# Editing a minibinder against a four-helix bundle copper-binding protein

The target is a four-helix bundle copper-binding protein from Pseudomonadota.

Target sequence: MPGVRQTAALQGCIVDCLECYSLCKQEAMNRCLEAGGPHVRPDHFRLMDDCAGICRTAADFMLSSSSFYPKVCAVCAEICDACAQSCEDIGGMDDCARACRGCAQSCRRLELPPSRGQRFG

Starting binder sequence: SEKERLKRIVSNAKENGGYEMLKILALKAPSDYALLFALVAVYKAHVKRLKKKLKKAGGKDKEIKRKLKQAKKNYKESKKTLKEYEKENQ

Structure prediction before any mutation:
């Protein structure tokens, strides 16, 4: 039976994912397109959409209690870290970078635990 | 061809949803080329939209002028970037 601490971590991750999804989508559709230049470089712009999409998907899997949500969270954490790094590299996207970093940390708390004989990471 | 298909997709998006649909097309582009192609249309439409707004504001709104200048720069850059991409991949 999951403990109260695990339930709180799950709920917090859902919230973080939904906030990250919302911010990445808003920034991509509005601020990035208006700024142009590095903000619409394919490697950054498509990563923003990837991040928004995986965060929404991770939230859906957690909300539905899918047995696959730890694997989805693991992928979500990787993409959020990449998106945060991209935001940091171009500058002027501090809120988005912080949301992505926070979401990645929340997701890592929920990814699959290591099994005997496996190394983490 | 891929270019001719993208022209039809952009034309349909513009016809059915204008500037807002073109932005969605860019966001959901399935490849770098599709994104670069769509951005030309996005910025062309953005320039037109801002020119109309400026005319309705009597031609003197400083904030609209600033946005229009940036949009024209973005449009010019998007055309250059697309041409460079096509040269490298043709």

All structures and changes in binding described here are predictions from computation, and none is an experimental observation.

## Trial 1: L27H

L27H, in the binder's second helix, gives a predicted loss against the starting design. Leu27 rests against the target's Lys25, Met29, Phe45 and Asp49, whereas the histidine variant cannot be placed reliably on the target. A polar ring is probably a poor substitute for leucine beside the nonpolar methionine and phenylalanine. The starting design remains the running best.

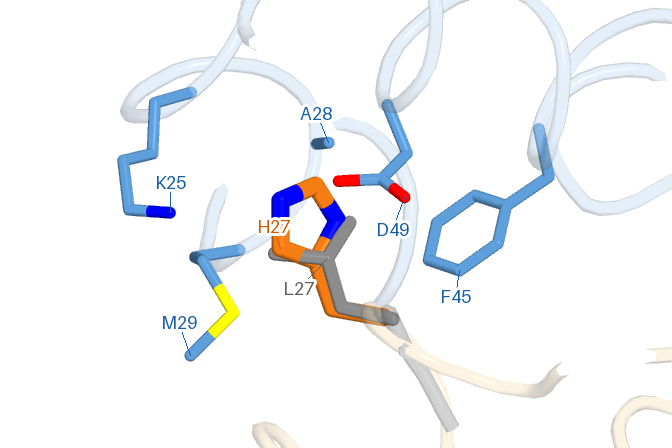
L27H is shown with the old side chain in gray, the new one in orange, and target residues Lys25, Ala28, Met29, Phe45 and Asp49 in blue. The close-ups each come from a single predicted structure, whose polar contacts are dashed; only those that persist from model to model count as bonds in the text.

## Trial 2: A26I and D32W

Together, A26I and D32W bring a predicted loss and are dropped. The binder's Ala26, in the second helix, only grazes target Phe45, while its Asp32, in the third, lies against target Pro42 and forms a salt bridge with Arg46. The variant has no dependable binding geometry. Tryptophan cannot supply the negative charge and isoleucine may crowd its surroundings, but their effects cannot be separated.

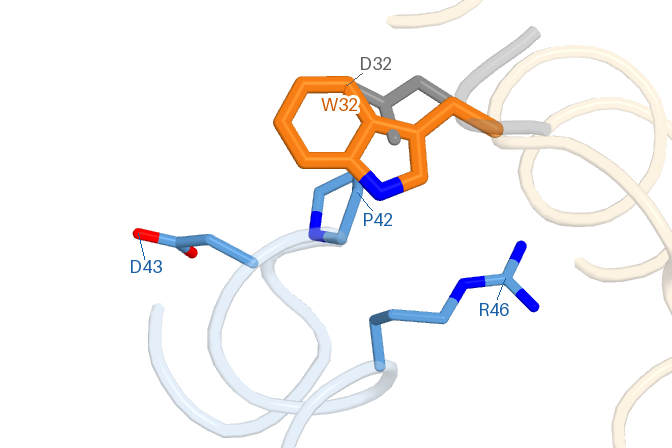
D32W appears with target residues Pro42, Asp43 and Arg46.

## Trial 3: N74F

A large predicted loss follows N74F. Asn74, in the binder's fourth helix, makes a hydrogen bond to the backbone of target Glu34. A phenylalanine side chain cannot make that bond and needs more room, which may be why the variant's position on the target becomes uncertain. Asn74 stays.

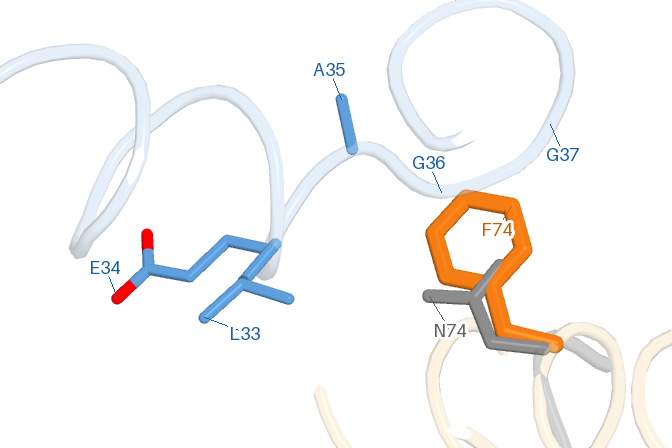
The N74F variant is laid onto the earlier design's pose, beside target residues Leu33 through Gly37.

## Trial 4: K23R and S31D

K23R with S31D produces a large predicted loss. From the binder's second helix, Lys23 lies along target Met29 and Leu33 and hydrogen-bonds to the Met29 backbone. Binder Ser31, in a loop, just brushes target Arg46. No trustworthy complex emerges for the variant. Arginine keeps the charge, but its broader tip may fit the backbone site poorly; the new aspartate could equally be responsible. Neither edit is kept.

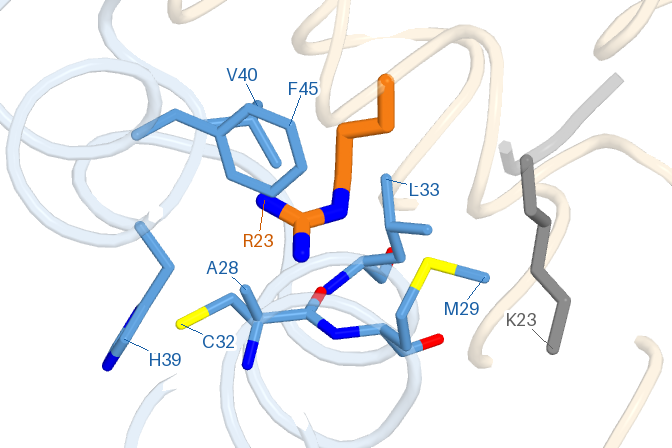
K23R is overlaid on the earlier design's pose, among target residues including Met29, Leu33, Val40 and Phe45.

## Trial 5: S31R and D32K

The pair S31R and D32K results in a large predicted loss and is discarded. Binder Ser31 and Asp32 both sit near target Arg46, so the edits replace a salt bridge with positive charges next to a positive residue. Repulsion is a plausible cause, although the variant's placement is too uncertain to show it and neither edit is tested alone.

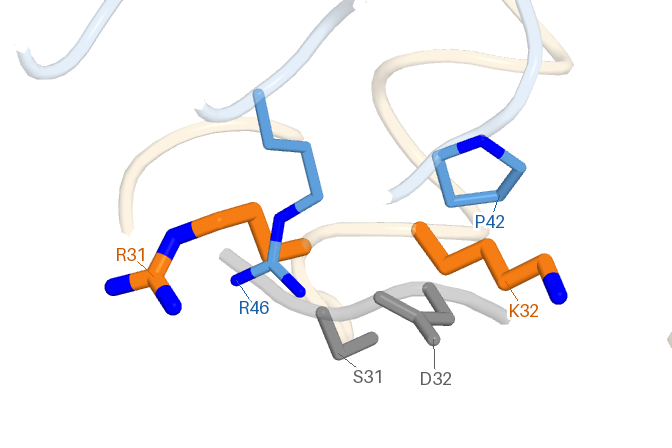
S31R and D32K are laid onto the earlier design's pose, with target Pro42 and Arg46.

## Trial 6: N74Q

N74Q yields a predicted loss, leaving the running best unchanged. Glutamine retains the amide through which binder Asn74 bonds to the target's Glu34 backbone, yet no convincing bound arrangement is found. Its extra methylene may carry the amide past the best position, suggesting that reach matters here as well as chemistry.

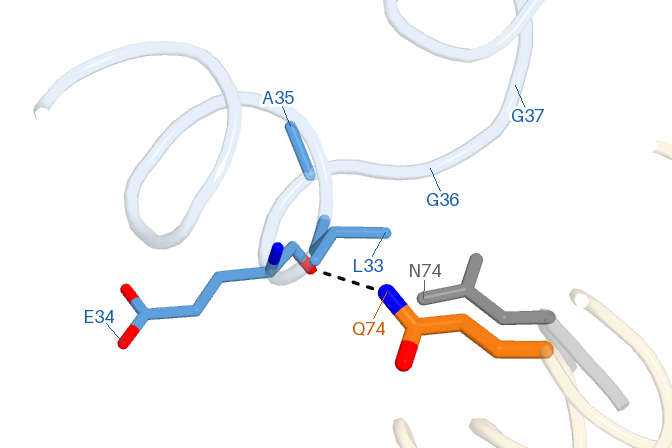
N74Q is drawn beside target residues Leu33 through Gly37.

## Trial 7: N74Y

With N74Y the predicted loss is large, and the edit is dropped. Tyrosine can donate a hydrogen bond, but from much farther out than the amide that meets target Glu34, and the variant's contacts cannot be established. Both aromatic replacements fare worse than glutamine, consistent with a site that favors a short polar side chain.

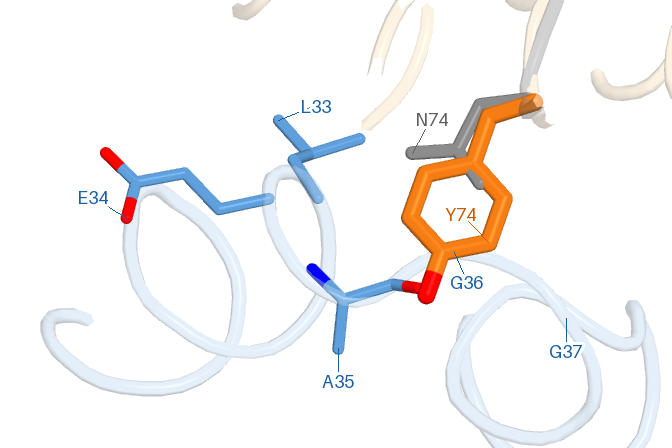
N74Y is superimposed on the earlier design's pose, near target residues Leu33 through Gly37.

## Trial 8: L35M

L35M, in the binder's third helix, gives a predicted gain and enters the running best. Methionine touches the same target residues as leucine: Pro42, Phe45 and Arg46. Elsewhere, binder Leu27 picks up a contact with target Ala28, while binder Pro30 loses its backbone hydrogen bond to Arg46. The flexible, unbranched methionine may settle more comfortably on this surface, though the contacts alone do not explain the gain.

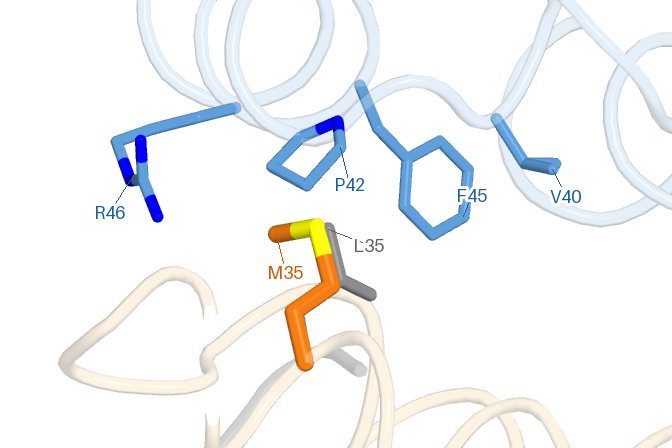
L35M appears with target residues Val40, Pro42, Phe45 and Arg46.

## Trial 9: D32E

Made on the Met35 design, D32E causes a large predicted loss. Glutamate could in principle preserve the salt bridge from binder Asp32 to target Arg46, but the variant has no well-defined position on the target. Negative charge therefore seems insufficient, and the shorter aspartate may be what fits beside target Pro42. Asp32 is retained.

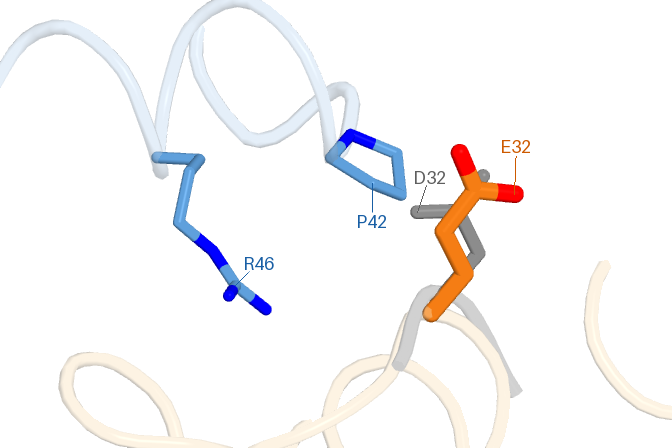
D32E is shown next to target Pro42 and Arg46.

## Trial 10: L27R

L27R leads to a large predicted loss and is set aside. In the running best, Leu27 contacts target Ala28, Met29, Phe45 and Asp49. Arginine might seem a partner for that aspartate, but no reliable complex supports such a pairing. Taken with the histidine result, this suggests that the patch chiefly rewards nonpolar contact.

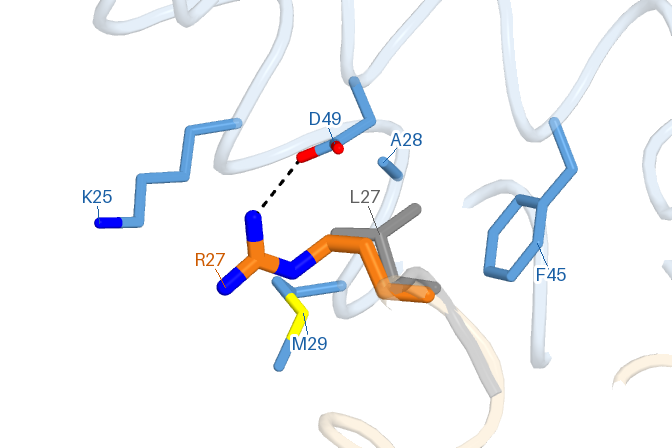
L27R is drawn with target Lys25, Ala28, Met29, Phe45 and Asp49.

## Trial 11: K23T and K28N

Combining K23T and K28N in the binder's second helix gives a large predicted loss. Threonine is probably too short to reach the target's Met29 backbone as Lys23 does. Binder Lys28, although close to the like charge of target Lys25, forms a salt bridge with target Asp49 that neutral asparagine cannot reproduce. The new contacts are unresolved, and either edit could account for the loss. Both lysines stay.

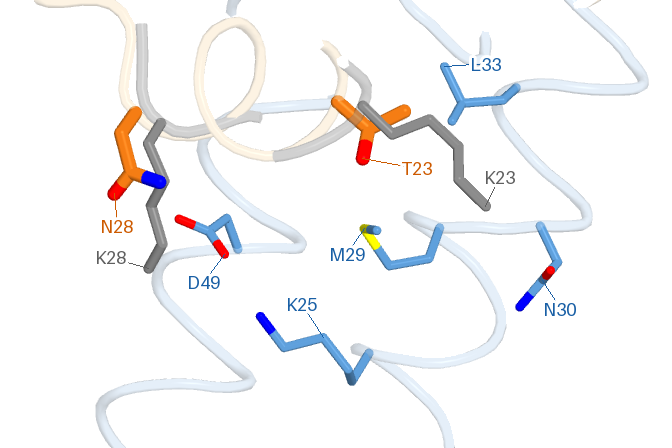
K23T and K28N appear with target Lys25, Met29, Asn30, Leu33 and Asp49.

## Trial 12: I24F

The outcome of I24F is a predicted loss, so it is not carried forward. Ile24, in the binder's second helix, makes only glancing contact with target Met29, and phenylalanine does the same. The larger ring finds no additional partner, and the contacts leave the loss unexplained.

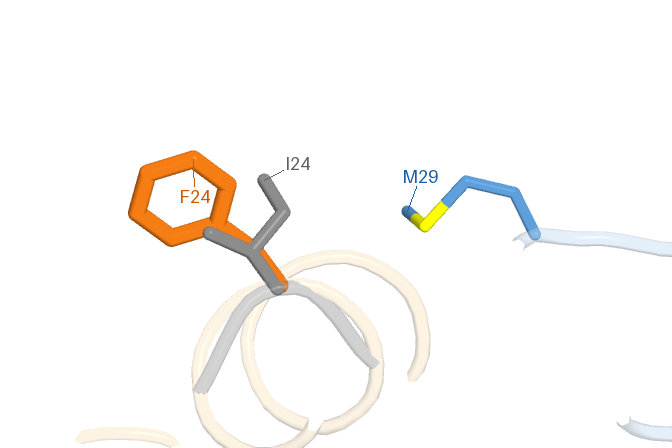
I24F is shown beside target Met29.

## Trial 13: M35K

M35K incurs a large predicted loss. Binder Met35 lies against target Pro42, Phe45 and Arg46, whereas the lysine variant cannot be positioned with any certainty. Lysine is also long and flexible, so the likely difficulty is its charge, which would sit against nonpolar surface and near an arginine. Met35 remains.

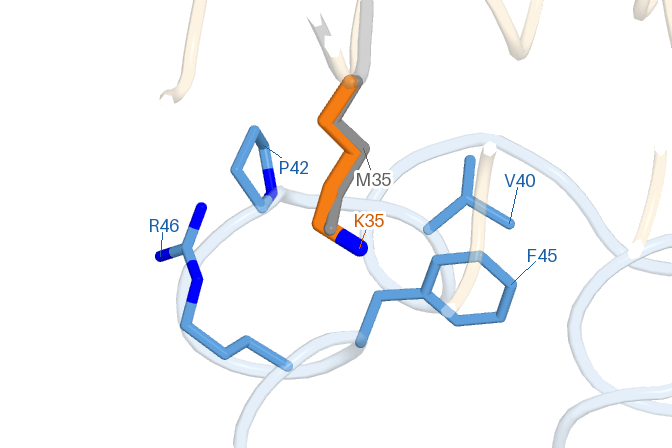
M35K is laid onto the earlier design's pose, with target Val40, Pro42, Phe45 and Arg46.

## Trial 14: Y43F

A predicted gain comes from Y43F, which joins L35M in the running best. Tyr43, in the binder's third helix, touches target Leu33 and hydrogen-bonds to its backbone. Phenylalanine gives up that bond, keeps the Leu33 contact and also reaches target Val40. Removing the hydroxyl may free the ring to sit better on these nonpolar side chains, outweighing the lost bond.

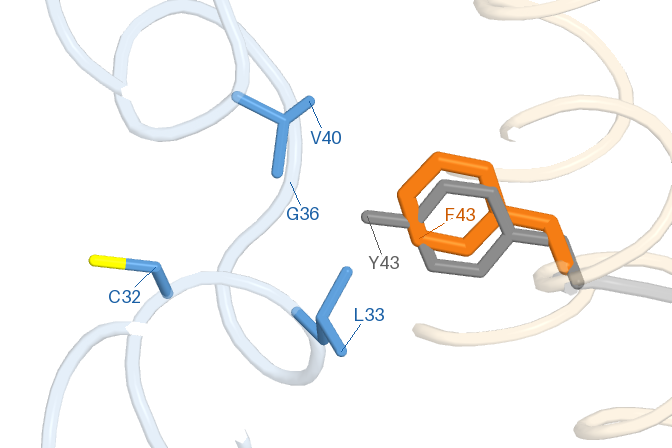
Y43F is drawn with target Cys32, Leu33, Gly36 and Val40.

## Trial 15: K3R and L39F

K3R and L39F together deliver a predicted gain, and both are carried forward. Position 3, in the binder's first helix, has no persistent target contact as lysine or arginine. In the third helix, Leu39 touches target Val40, while Phe39 spreads across Leu33, Val40 and Phase-matched neighbouring surface at Phe45. Binder Leu27 meanwhile loses its contact with target Ala28. The ring's wider nonpolar coverage is a plausible explanation, but the gain belongs to the pair, since neither edit is isolated.

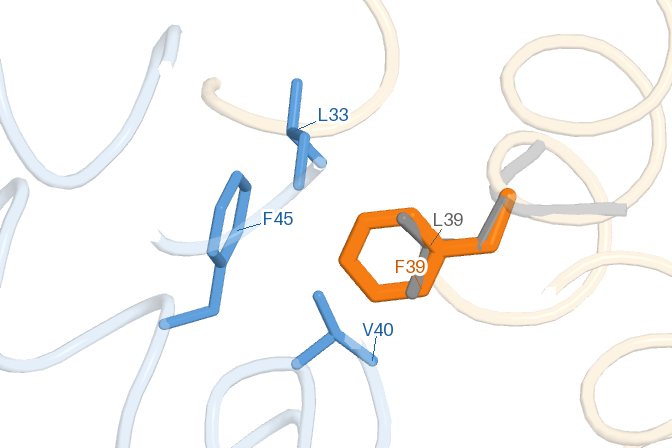
L39F appears among target Leu33, Val40 and Phe45.

## Trial 16: M35D

M35D brings a large predicted loss and is rejected. Binder Met35 now rests on target Pro42 and Phe45, with Arg46 nearby. Aspartate could complement that arginine, yet no credible bound geometry results. As lysine also fares badly here, the cost probably lies in bringing a charge of either sign onto nonpolar surface.

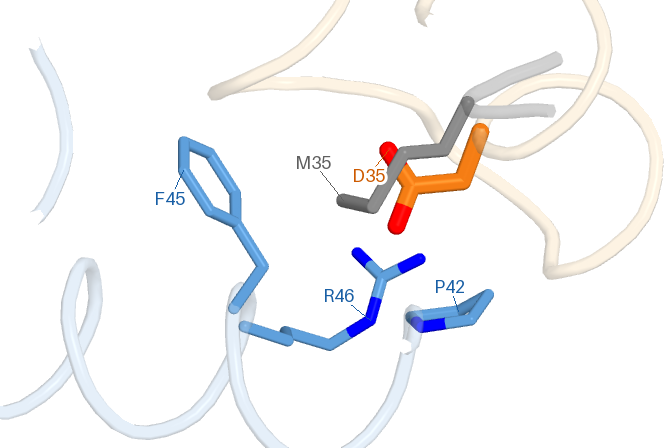
M35D is shown with target Pro42, Phe45 and Arg46.

## Trial 17: V47I and N89H

V47I with N89H leaves predicted binding essentially unchanged. Neither position 47, in the binder's third helix, nor position 89, in its fourth, engages the target consistently before or after editing, which fits the neutral result. The running best stays as it is.

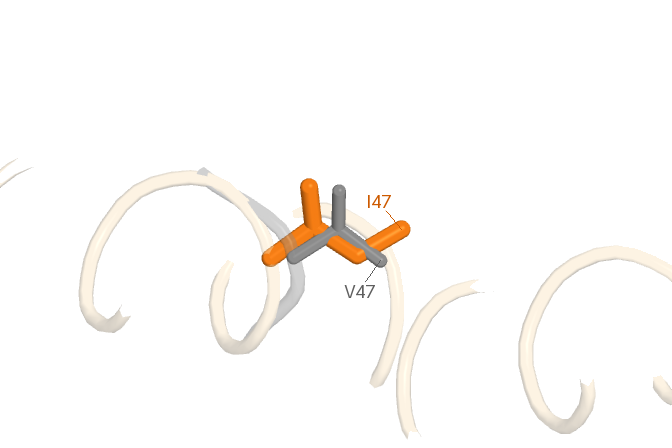
V47I is shown with no target residue close enough to be drawn.

## The final design

The best design overall comes from trial 15 and carries K3R, L35M, L39F and Y43F. It shows a large predicted gain over the start, and its interface is modelled with confidence.

Final binder sequence: SERERLKRIVSNAKENGGYEMLKILALKAPSDYAMLFAFVAVFKAHVKRLKKKLKKAGGKDKEIKRKLKQAKKNYKESKKTLKEYEKENQ

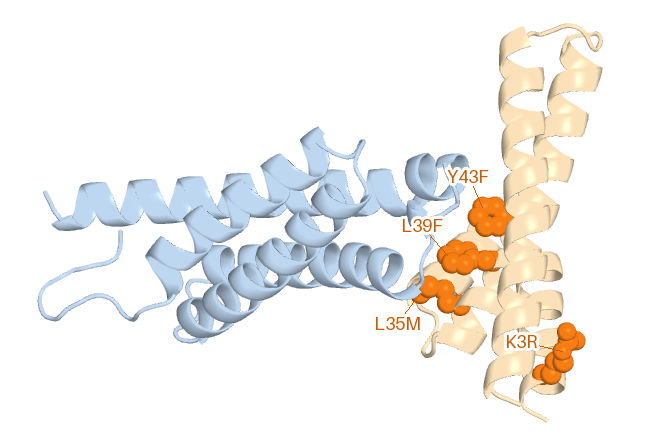
The whole final complex has the target in pale blue and the binder in pale orange, with side chains that differ from the start as orange spheres.

## What this target wants from a binder

The predictions favor nonpolar side chains over the target's Met29, Leu33, Val40, Pro42 and Phe45. On the binder, this means leucine at 27, methionine at 35 and phenylalanine at 43, along with phenylalanine at 39, which is tested only alongside K3R. Binder Leu36 and Val42 add contacts with target Pro42 and Leu33, respectively, but are never varied.

Around this core, the predictions favor polar side chains of particular lengths: binder Asp32 for target Arg46, and binder Asn74 for the target's Glu34 backbone. Binder Lys23 and Lys28 appear worth keeping for the target's Met29 backbone and Asp49, though that evidence comes from paired edits. The hydrogen bond from binder Gln70 to the target's Ala35 backbone persists untested.

The changes to avoid in the binder, on these predictions, are histidine or arginine at 27, charge at 35, aromatic bulk at 24 or 74, and even a one-carbon extension at 32 or 74. A hydrogen bond can still be worth giving up where, as at 43, broader nonpolar contact takes its place.